The target is the bacterial small ribosomal subunit protein uS8.

Target sequence: MTDPIADMLTRLRNAVAVKKPEVVLPFSAVKFSIAKLLEAEHYIKKAEKIEITARPHIRVELKYENGRPALNHLKRISKPGQKIYVNKENVPRVLNGFGLAIVSTSKGIMSSQQARQDKVGGELMCEIW

Starting nanobody, numbered sequentially along the chain: QVQLVESGGGLVQAGDSLRLSCAASGRTFGDYLVGWFRQALGKEREFVAVIRWSGDNTYYTDSVKGRFTISRDNAKNTVYLQMNSLKPEDTAVYYCARSEWSPGAGFQYAYGYDYWGQGTQVTVSS

Folding the sequences together gives this model.
Amino acid sequence: MTDPIADMLTRLRNAVAVKKPEVVLPFSAVKFSIAKLLEAEHYIKKAEKIEITARPHIRVELKYENGRPALNHLKRISKPGQKIYVNKENVPRVLNGFGLAIVSTSKGIMSSQQARQDKVGGELMCEIW
Amino acid sequence: QVQLVESGGGLVQAGDSLRLSCAASGRTFGDYLVGWFRQALGKEREFVAVIRWSGDNTYYTDSVKGRFTISRDNAKNTVYLQMNSLKPEDTAVYYCARSEWSPGAGFQYAYGYDYWGQGTQVTVSS
């Protein structure tokens, strides 16, 4: 079973491991939403939609501080064959609030902090720290 | 601009308690982290605990969870590390450190912190 989100996280992890300045991925709305959350939470410098040969892609500009990546850990939680859901009462806190969890909700893809504020649950996509 | 001074270290026996203090001076405002690290003889400096000043969030390394408590006193601009049930493997120089809060800044690593104290020795005898 294909998992485009796991593929995205693996490409990011591999690029960080060799200290690449950027990664280019095939576009999807879900991937782009995840990338924009990473940008807003300061795990990457920038995510932008670009076109290569008239096909949309995502350019992710990676962030390093003092030679160390801001993206340290990326964990896929929900998988296409084994989806993981959280309800509004049990939306997780990654590292007691020092990390980021990404939740796909009826109101869109958002951080676990935003999901708690909006009092919505959904599919727990991944965790970052 | 910011100076950190640790105090409260000493020699204690296994099972005892000790409270370390980290007093900050200079300009201190905003959303920042105060962390405790420790360095045993011949080892690298390792993360112990962190507190986020504005959010009051805390996080602990596994080996001290349940035994150590990090807290703060806003009026005194001081962070405390209460260390209970001390073990010989807790023997180390303890350092406090501070930086601005930023996700992805590496709060579990020494490189994520801008200001450091001089350290205070904690020795736990068996």
């Amino acid at each position: 079973m294909t998992d485009p989100i796991a593929d995205m996280l693996t490409r990011l992890r591999n690029a960080v491991a060799v200290k690449k300045p950027e990664v280019v991925l095939p576009f999807s709305a879900v991937k782009f939403s995840i990338a924009k959350l990473l940008e807003a939470e300061h795990y990457i410098k920038k995510a932008e939609k670009i076109e290569i040969t008239a096909r949309p892609h995502i350019r992710v500009e990676l962030k390093y501080e003092n030679g160390r990546p801001a993206l340290n850990h990326l964990k896929r939680i929900s998988k296409p064959g084994q989806k993981i859901y959280v309800n509004k009462e049990n939306v997780p806190r990654v590292l007691n609030g020092f990390g980021l969890a990404i939740v796909s909700t009826s109101k869109g893809i958002m951080s676990s902090q935003q999901a708690r504020q909006d009092k919505v649950g959904g599919e727990l996509m991944c965790e970052i720290w | 601009q910011v100076q950190l001074v640790e105090s409260g270290g000493g020699l204690v026996q296994a099972g005892d308690s000790l409270r370390l203090s980290c007093a900050a001076s200079g300009r201190t405002f905003g959303d920042y982290l105060v962390g405790w690290f420790r360095q045993a003889l011949g080892k690298e400096r390792e993360f112990v605990a962190v507190i986020r000043w504005s959010g009051d969030n805390t996080y602990y390394t596994d080996s001290v969870k349940g035994r150590f408590t990090i807290s703060r006193d806003n009026a005194k601009n001081t962070v405390y590390l209460q260390m209970n049930s001390l073990k010989p493997e807790d023997t180390a120089v303890y350092y406090c450190a501070r930086s601005e809060w930023s996700p992805g800044a590496g709060f579990q690593y020494a490189y994520g912190y801008d200001y450091w104290g001089q350290g205070t020795q904690v020795t736990v005898s068996s």

All structures and binding effects here are computed estimates that only experiments could confirm.

The first mutant makes T58R in the binder's CDR2 and S102Y and P103I in CDR3. The starting design, our initial reference, has no reliable pose, so the old residues have no known partners. Predicted binding is weakened relative to the reference. The mutant is no easier to place, leaving no contacts to explain why.

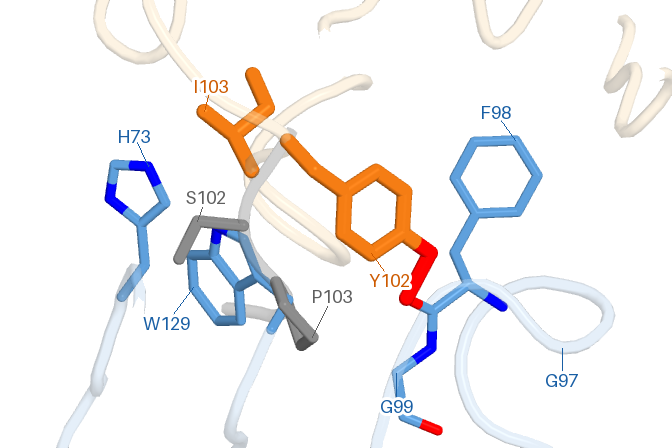
S102Y and P103I near target H73, F98 and W129, with the old binder laid onto the new pose; old side chains are gray, new ones orange and target residues blue. Only one of the repeated predictions is pictured each time, with dashes for its possible hydrogen bonds; the text goes by what most predictions agree on, which may be fewer bonds.

Again from the unplaced start come G106Q and Y111S in CDR3. With these, predicted affinity rises sharply, and the mutant becomes the reference. A pose emerges: Q106 hydrogen-bonds to the target's P69 backbone, while S111 bonds to target R68 and, through its backbone, N66. Polar side chains plausibly suit this polar loop, though neither substitution can claim the gain alone.

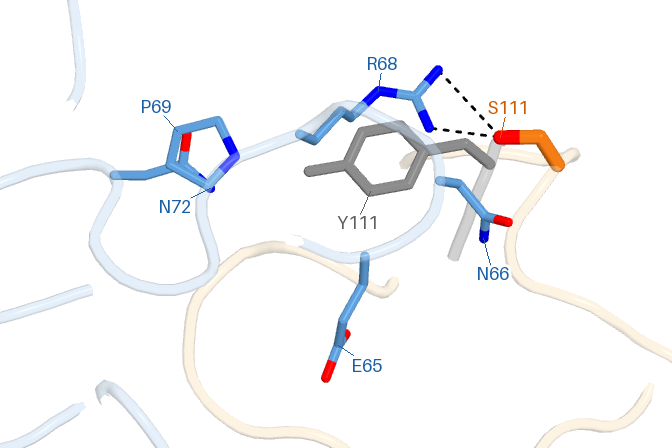
Y111S beside target N66, R68 and P69.

W101M, G104V and Q106N all alter CDR3. W101 rests on the target's F98, G104's backbone bonds to target Y43 and F98, and Q106 bonds to P69. The trio probably leaves the binder binding less tightly. M101 moves to target H42 and N106 finds E65, N72 and R68, but V104 only grazes F98, and the binder's P103 and S111 lose contacts too. Branched valine may fit poorly where glycine brought the backbone close.

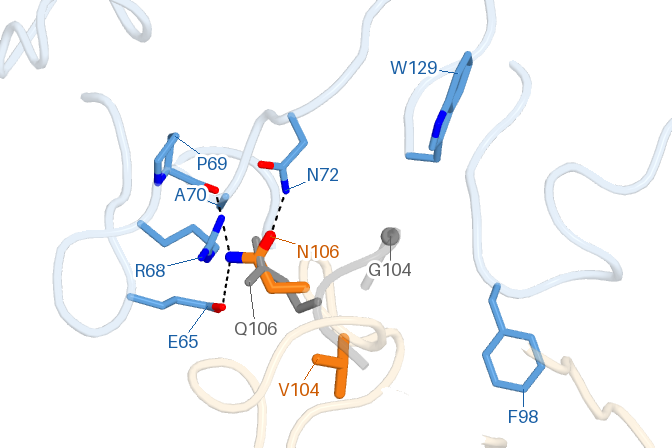
Q106N and G104V among target E65, R68, N72 and F98.

Next are N57S, A105V and S111N. In CDR2, N57 bonds to the target's N96 backbone and lies against G97 and F98. A105 brushes target L95 and W129, and S111 bonds to N66 and R68. The model says these substitutions greatly weaken the interface. No credible pose remains, perhaps because two hydrogen-bonding positions are disturbed at once.

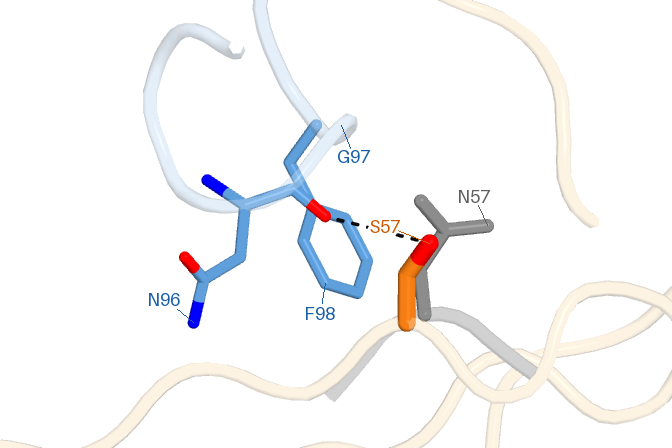
N57S beside target N96, G97 and F98.

Of the residues changed by G55D, E100Q and F107L, only F107 has a steady partner, the target's F98. When these are applied, contact with the target should strengthen greatly, and this mutant becomes the reference. L107 meets both L95 and F98, while D55 and Q100 remain without steady contacts. The pose shifts: binder N57 gains a bond to target N96, and G104 and Q106 trade their earlier bonds for contacts with target N72. Leucine may fit the hydrophobic patch better, but the two charge changes could also matter.

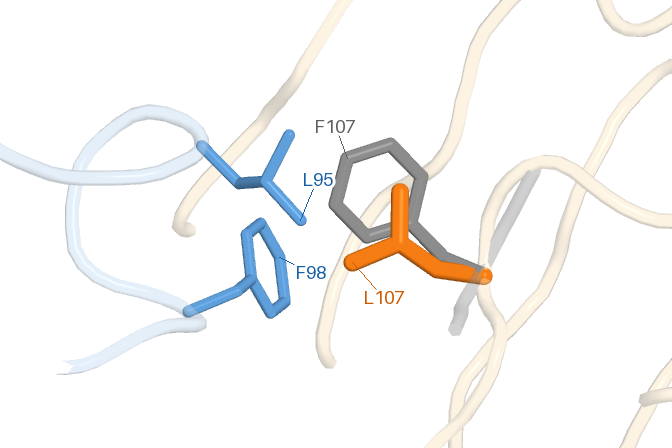
F107L at target L95 and F98, with the old binder laid onto the new pose.

Consider S102P and L107F, where S102 hydrogen-bonds to the target's E65 and L107 sits against L95 and F98. They are predicted to hurt binding badly. F107 keeps both partners, but proline has no hydroxyl to offer E65. The pose moves, and despite some new contacts, the binder's W101 leaves F98 while G104 and Q106 lose contacts with N72. Proline's rigidity may be reshaping CDR3.

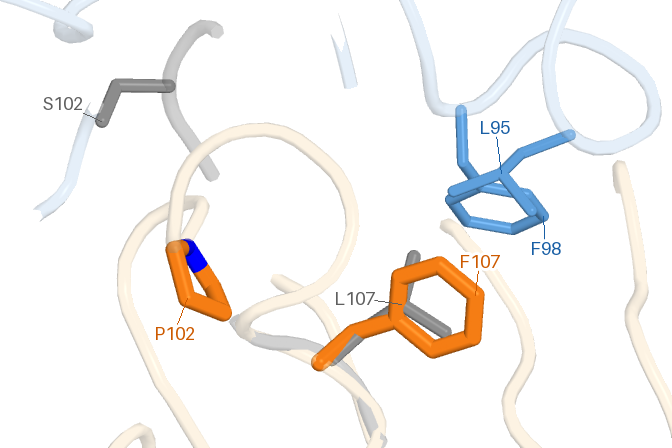
L107F and S102P with target L95 and F98, the old binder laid onto the new pose.

L33W, Y59F and G112F touch all three CDRs. L33 leans on the target's F98, Y59 covers L95 and F98, and G112 skims R68. Predicted binding is much weaker than the reference's. The model cannot place this mutant with confidence; added bulk at 33 or 112 may be responsible, or the loss of Y59's hydroxyl.

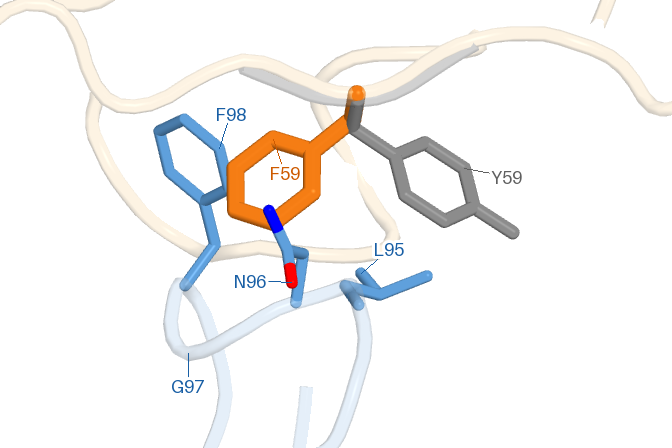
Y59F near target L95, N96 and F98, with the mutant laid onto the earlier pose.

Back in CDR3 come Q106M, Q108L and Y109E. Q106 lies against the target's N72 and bonds to H73, while Q108 and Y109 lightly touch L95 and H73, respectively. With these, computed affinity stays about where it was, and the reference is kept. M106 retains N72 but loses the hydrogen bond, L108 settles onto L95, and E109 still only grazes H73. Extra hydrophobic contact may offset the missing bond.

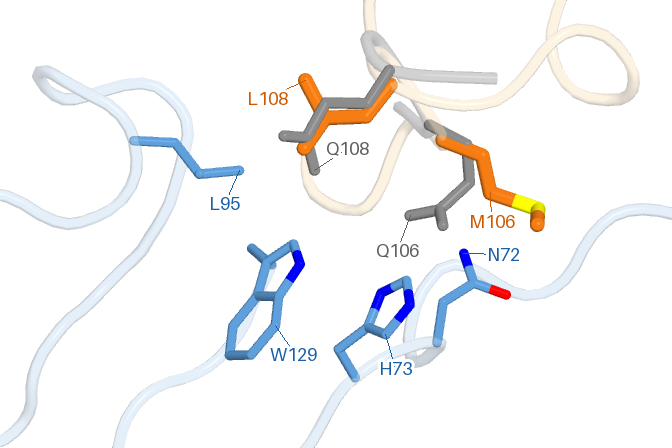
Q106M and Q108L near target N72, H73 and L95.

P103I and Y113P remove one CDR3 proline and add another. P103 nestles against the target's H42 and Y43, and Y113 just reaches R68. The pair probably leaves the binder binding far less tightly. No dependable pose survives. Proline restricts the backbone, so either substitution could distort the loop.

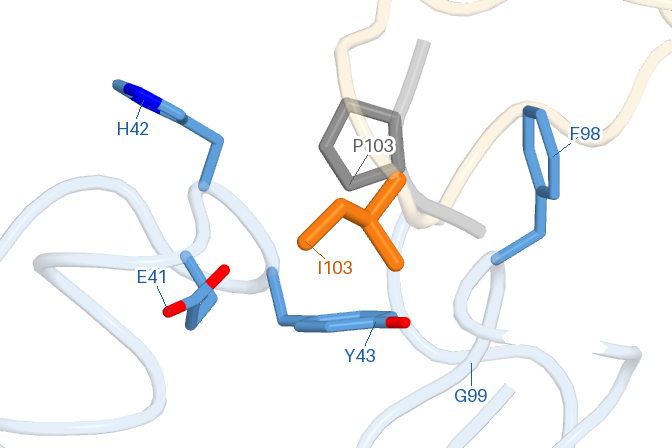
P103I beside target H42, Y43 and F98.

In L33F, V50I and Y113N, the old L33 and V50 both press on the target's F98, and Y113 brushes R68. The model says the combination severely weakens the interface. Again the pose is uncertain. Enlarging two residues around the same ring may crowd it, although Y113N could contribute.

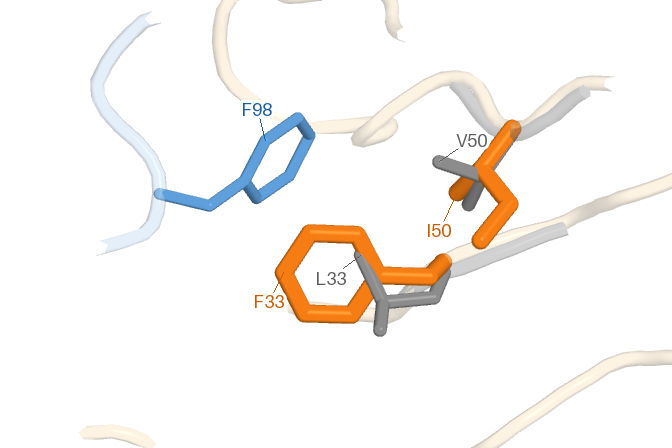
L33F and V50I around target F98, with the mutant laid onto the earlier pose.

L33I, Y59S and D114Y replace two residues that contact the target's F98, with Y59 also covering L95, and an aspartate that forms a salt bridge with target R68. When they are applied, contact should weaken drastically. The mutant has no trustworthy pose. Serine cannot supply tyrosine's broad surface, and tyrosine cannot supply aspartate's charge, so both ends of the site probably suffer.

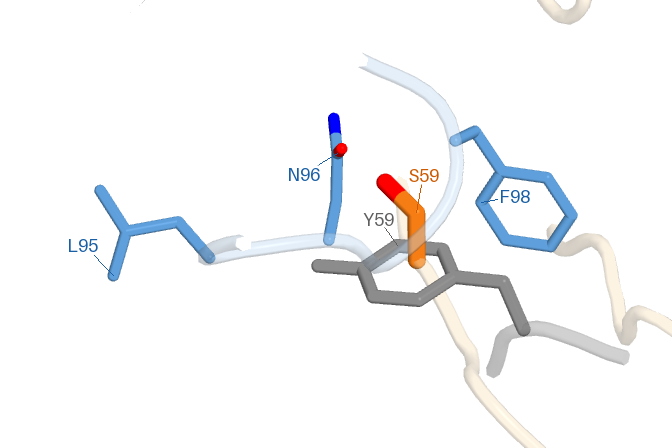
Y59S beside target L95, N96 and F98.

Now take T58S, Y59S and S111Y. The backbones of T58 and S111 bond to the target's N96 and R68, respectively, and Y59 lies over L95 and F98. These substitutions are expected to hurt binding greatly. The pose becomes unreliable. Y59's ring is gone again, and position 111 regains the tyrosine of the unplaced starting design; either could be the cause.

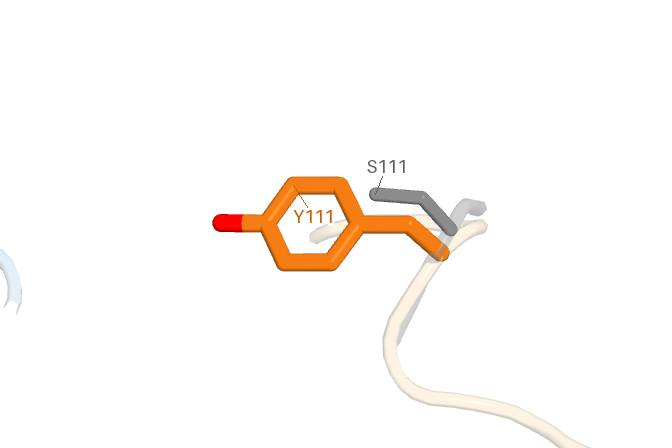
S111Y, with the mutant laid onto the earlier pose and no target residue close enough to draw.

Another mutant pairs D56G in CDR2 with Y109E in CDR3. D56 has no steady partner, and Y109 only skims the target's H73. Predicted binding is improved relative to the reference, which this mutant replaces. Neither new residue holds a steady contact, so the contacts do not explain the gain. Y109E also appeared in the mutant that tied, but with different companions, so its share is unclear.

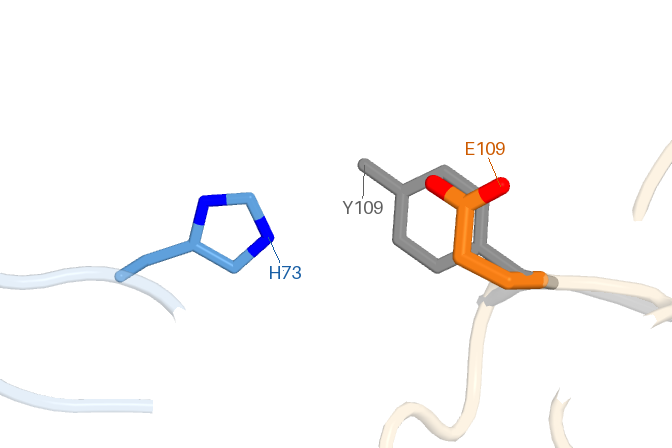
Y109E near target H73.

W101L, P103W and L107V change three CDR3 residues that meet the target: W101 at F98, P103 at H42 and Y43, and L107 at L95 and F98. With these, predicted affinity falls steeply. L101 loses steady contact, V107 keeps only F98, and W103 lands on target K63, Y64, E65 and A70, hydrogen-bonding to E65. The shifted pose costs binder S102, G104 and Q106 their hydrogen bonds. One large new contact apparently cannot replace that network.

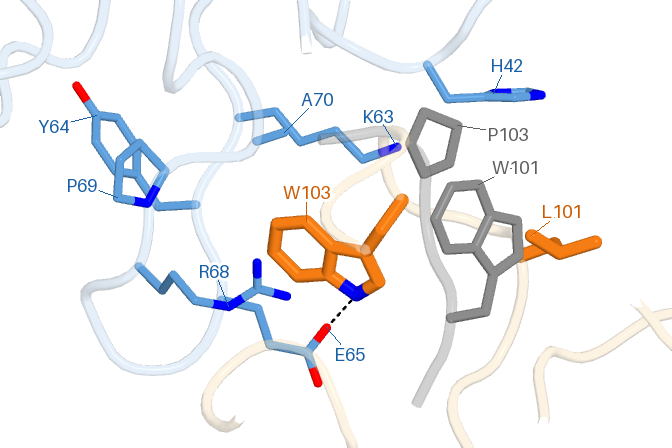
P103W and W101L with target H42, K63, Y64, E65 and A70.

Q106W and G112I add bulk to CDR3, where Q106 engages the target's N72 and H73 and G112 grazes R68. They probably leave the binder binding much less tightly. W106 rests on N72 and bonds to it but no longer bonds to H73, and I112 still hardly meets R68. Binder L107 loses target L95, and D114 loses its salt bridge, suggesting that the larger residues push the loop out of place.

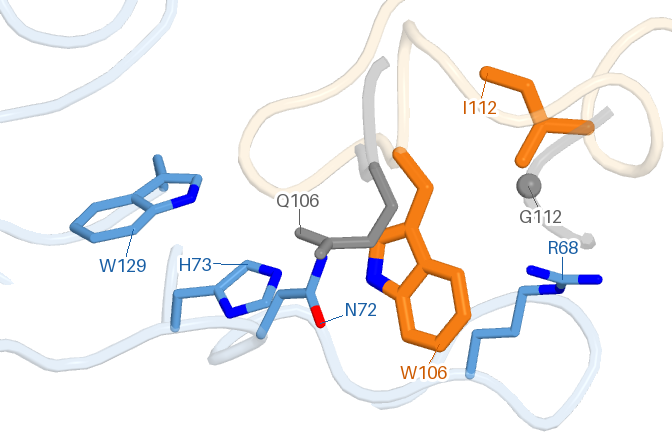
Q106W and G112I near target R68, N72 and H73.

The best design is therefore the mutant that added D56G and Y109E, which also carries G55D, E100Q, G106Q, F107L and Y111S. It has a confidently modelled interface and far better predicted binding than the start.

Final sequence: QVQLVESGGGLVQAGDSLRLSCAASGRTFGDYLVGWFRQALGKEREFVAVIRWSDGNTYYTDSVKGRFTISRDNAKNTVYLQMNSLKPEDTAVYYCARSQWSPGAQLQEASGYDYWGQGTQVTVSS

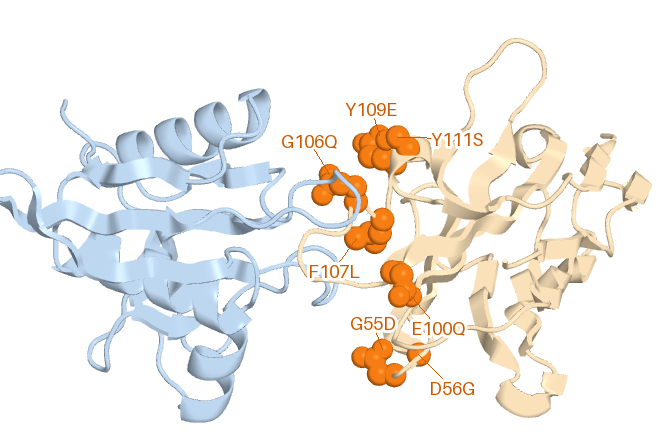
The final complex, with the target pale blue, the binder pale orange and side chains that differ from the start as orange spheres.

The predictions favor a binder that surrounds the target's F98, here with L33, R52, N57, Y59, W101 and L107. That means aromatic rings at 59 and 101 and leucines at 33 and 107, with Y59 and L107 also covering target L95. The compact binder residue P103 fits against target H42 and Y43.

Around this hydrophobic center, they favor polar partners: binder N57 and the T58 backbone for target N96, S102 for E65, the G104 backbone for N72, Q106 for N72 and H73, and the S111 backbone and acidic D114 for R68. Position 106 seems to tolerate methionine, at least alongside Q108L and Y109E.

They disfavor replacing L33, Y59 or P103, adding prolines to CDR3, and putting larger side chains at 104, 111 or 112. Every mutant combined several substitutions, so these preferences are inferences about individual positions.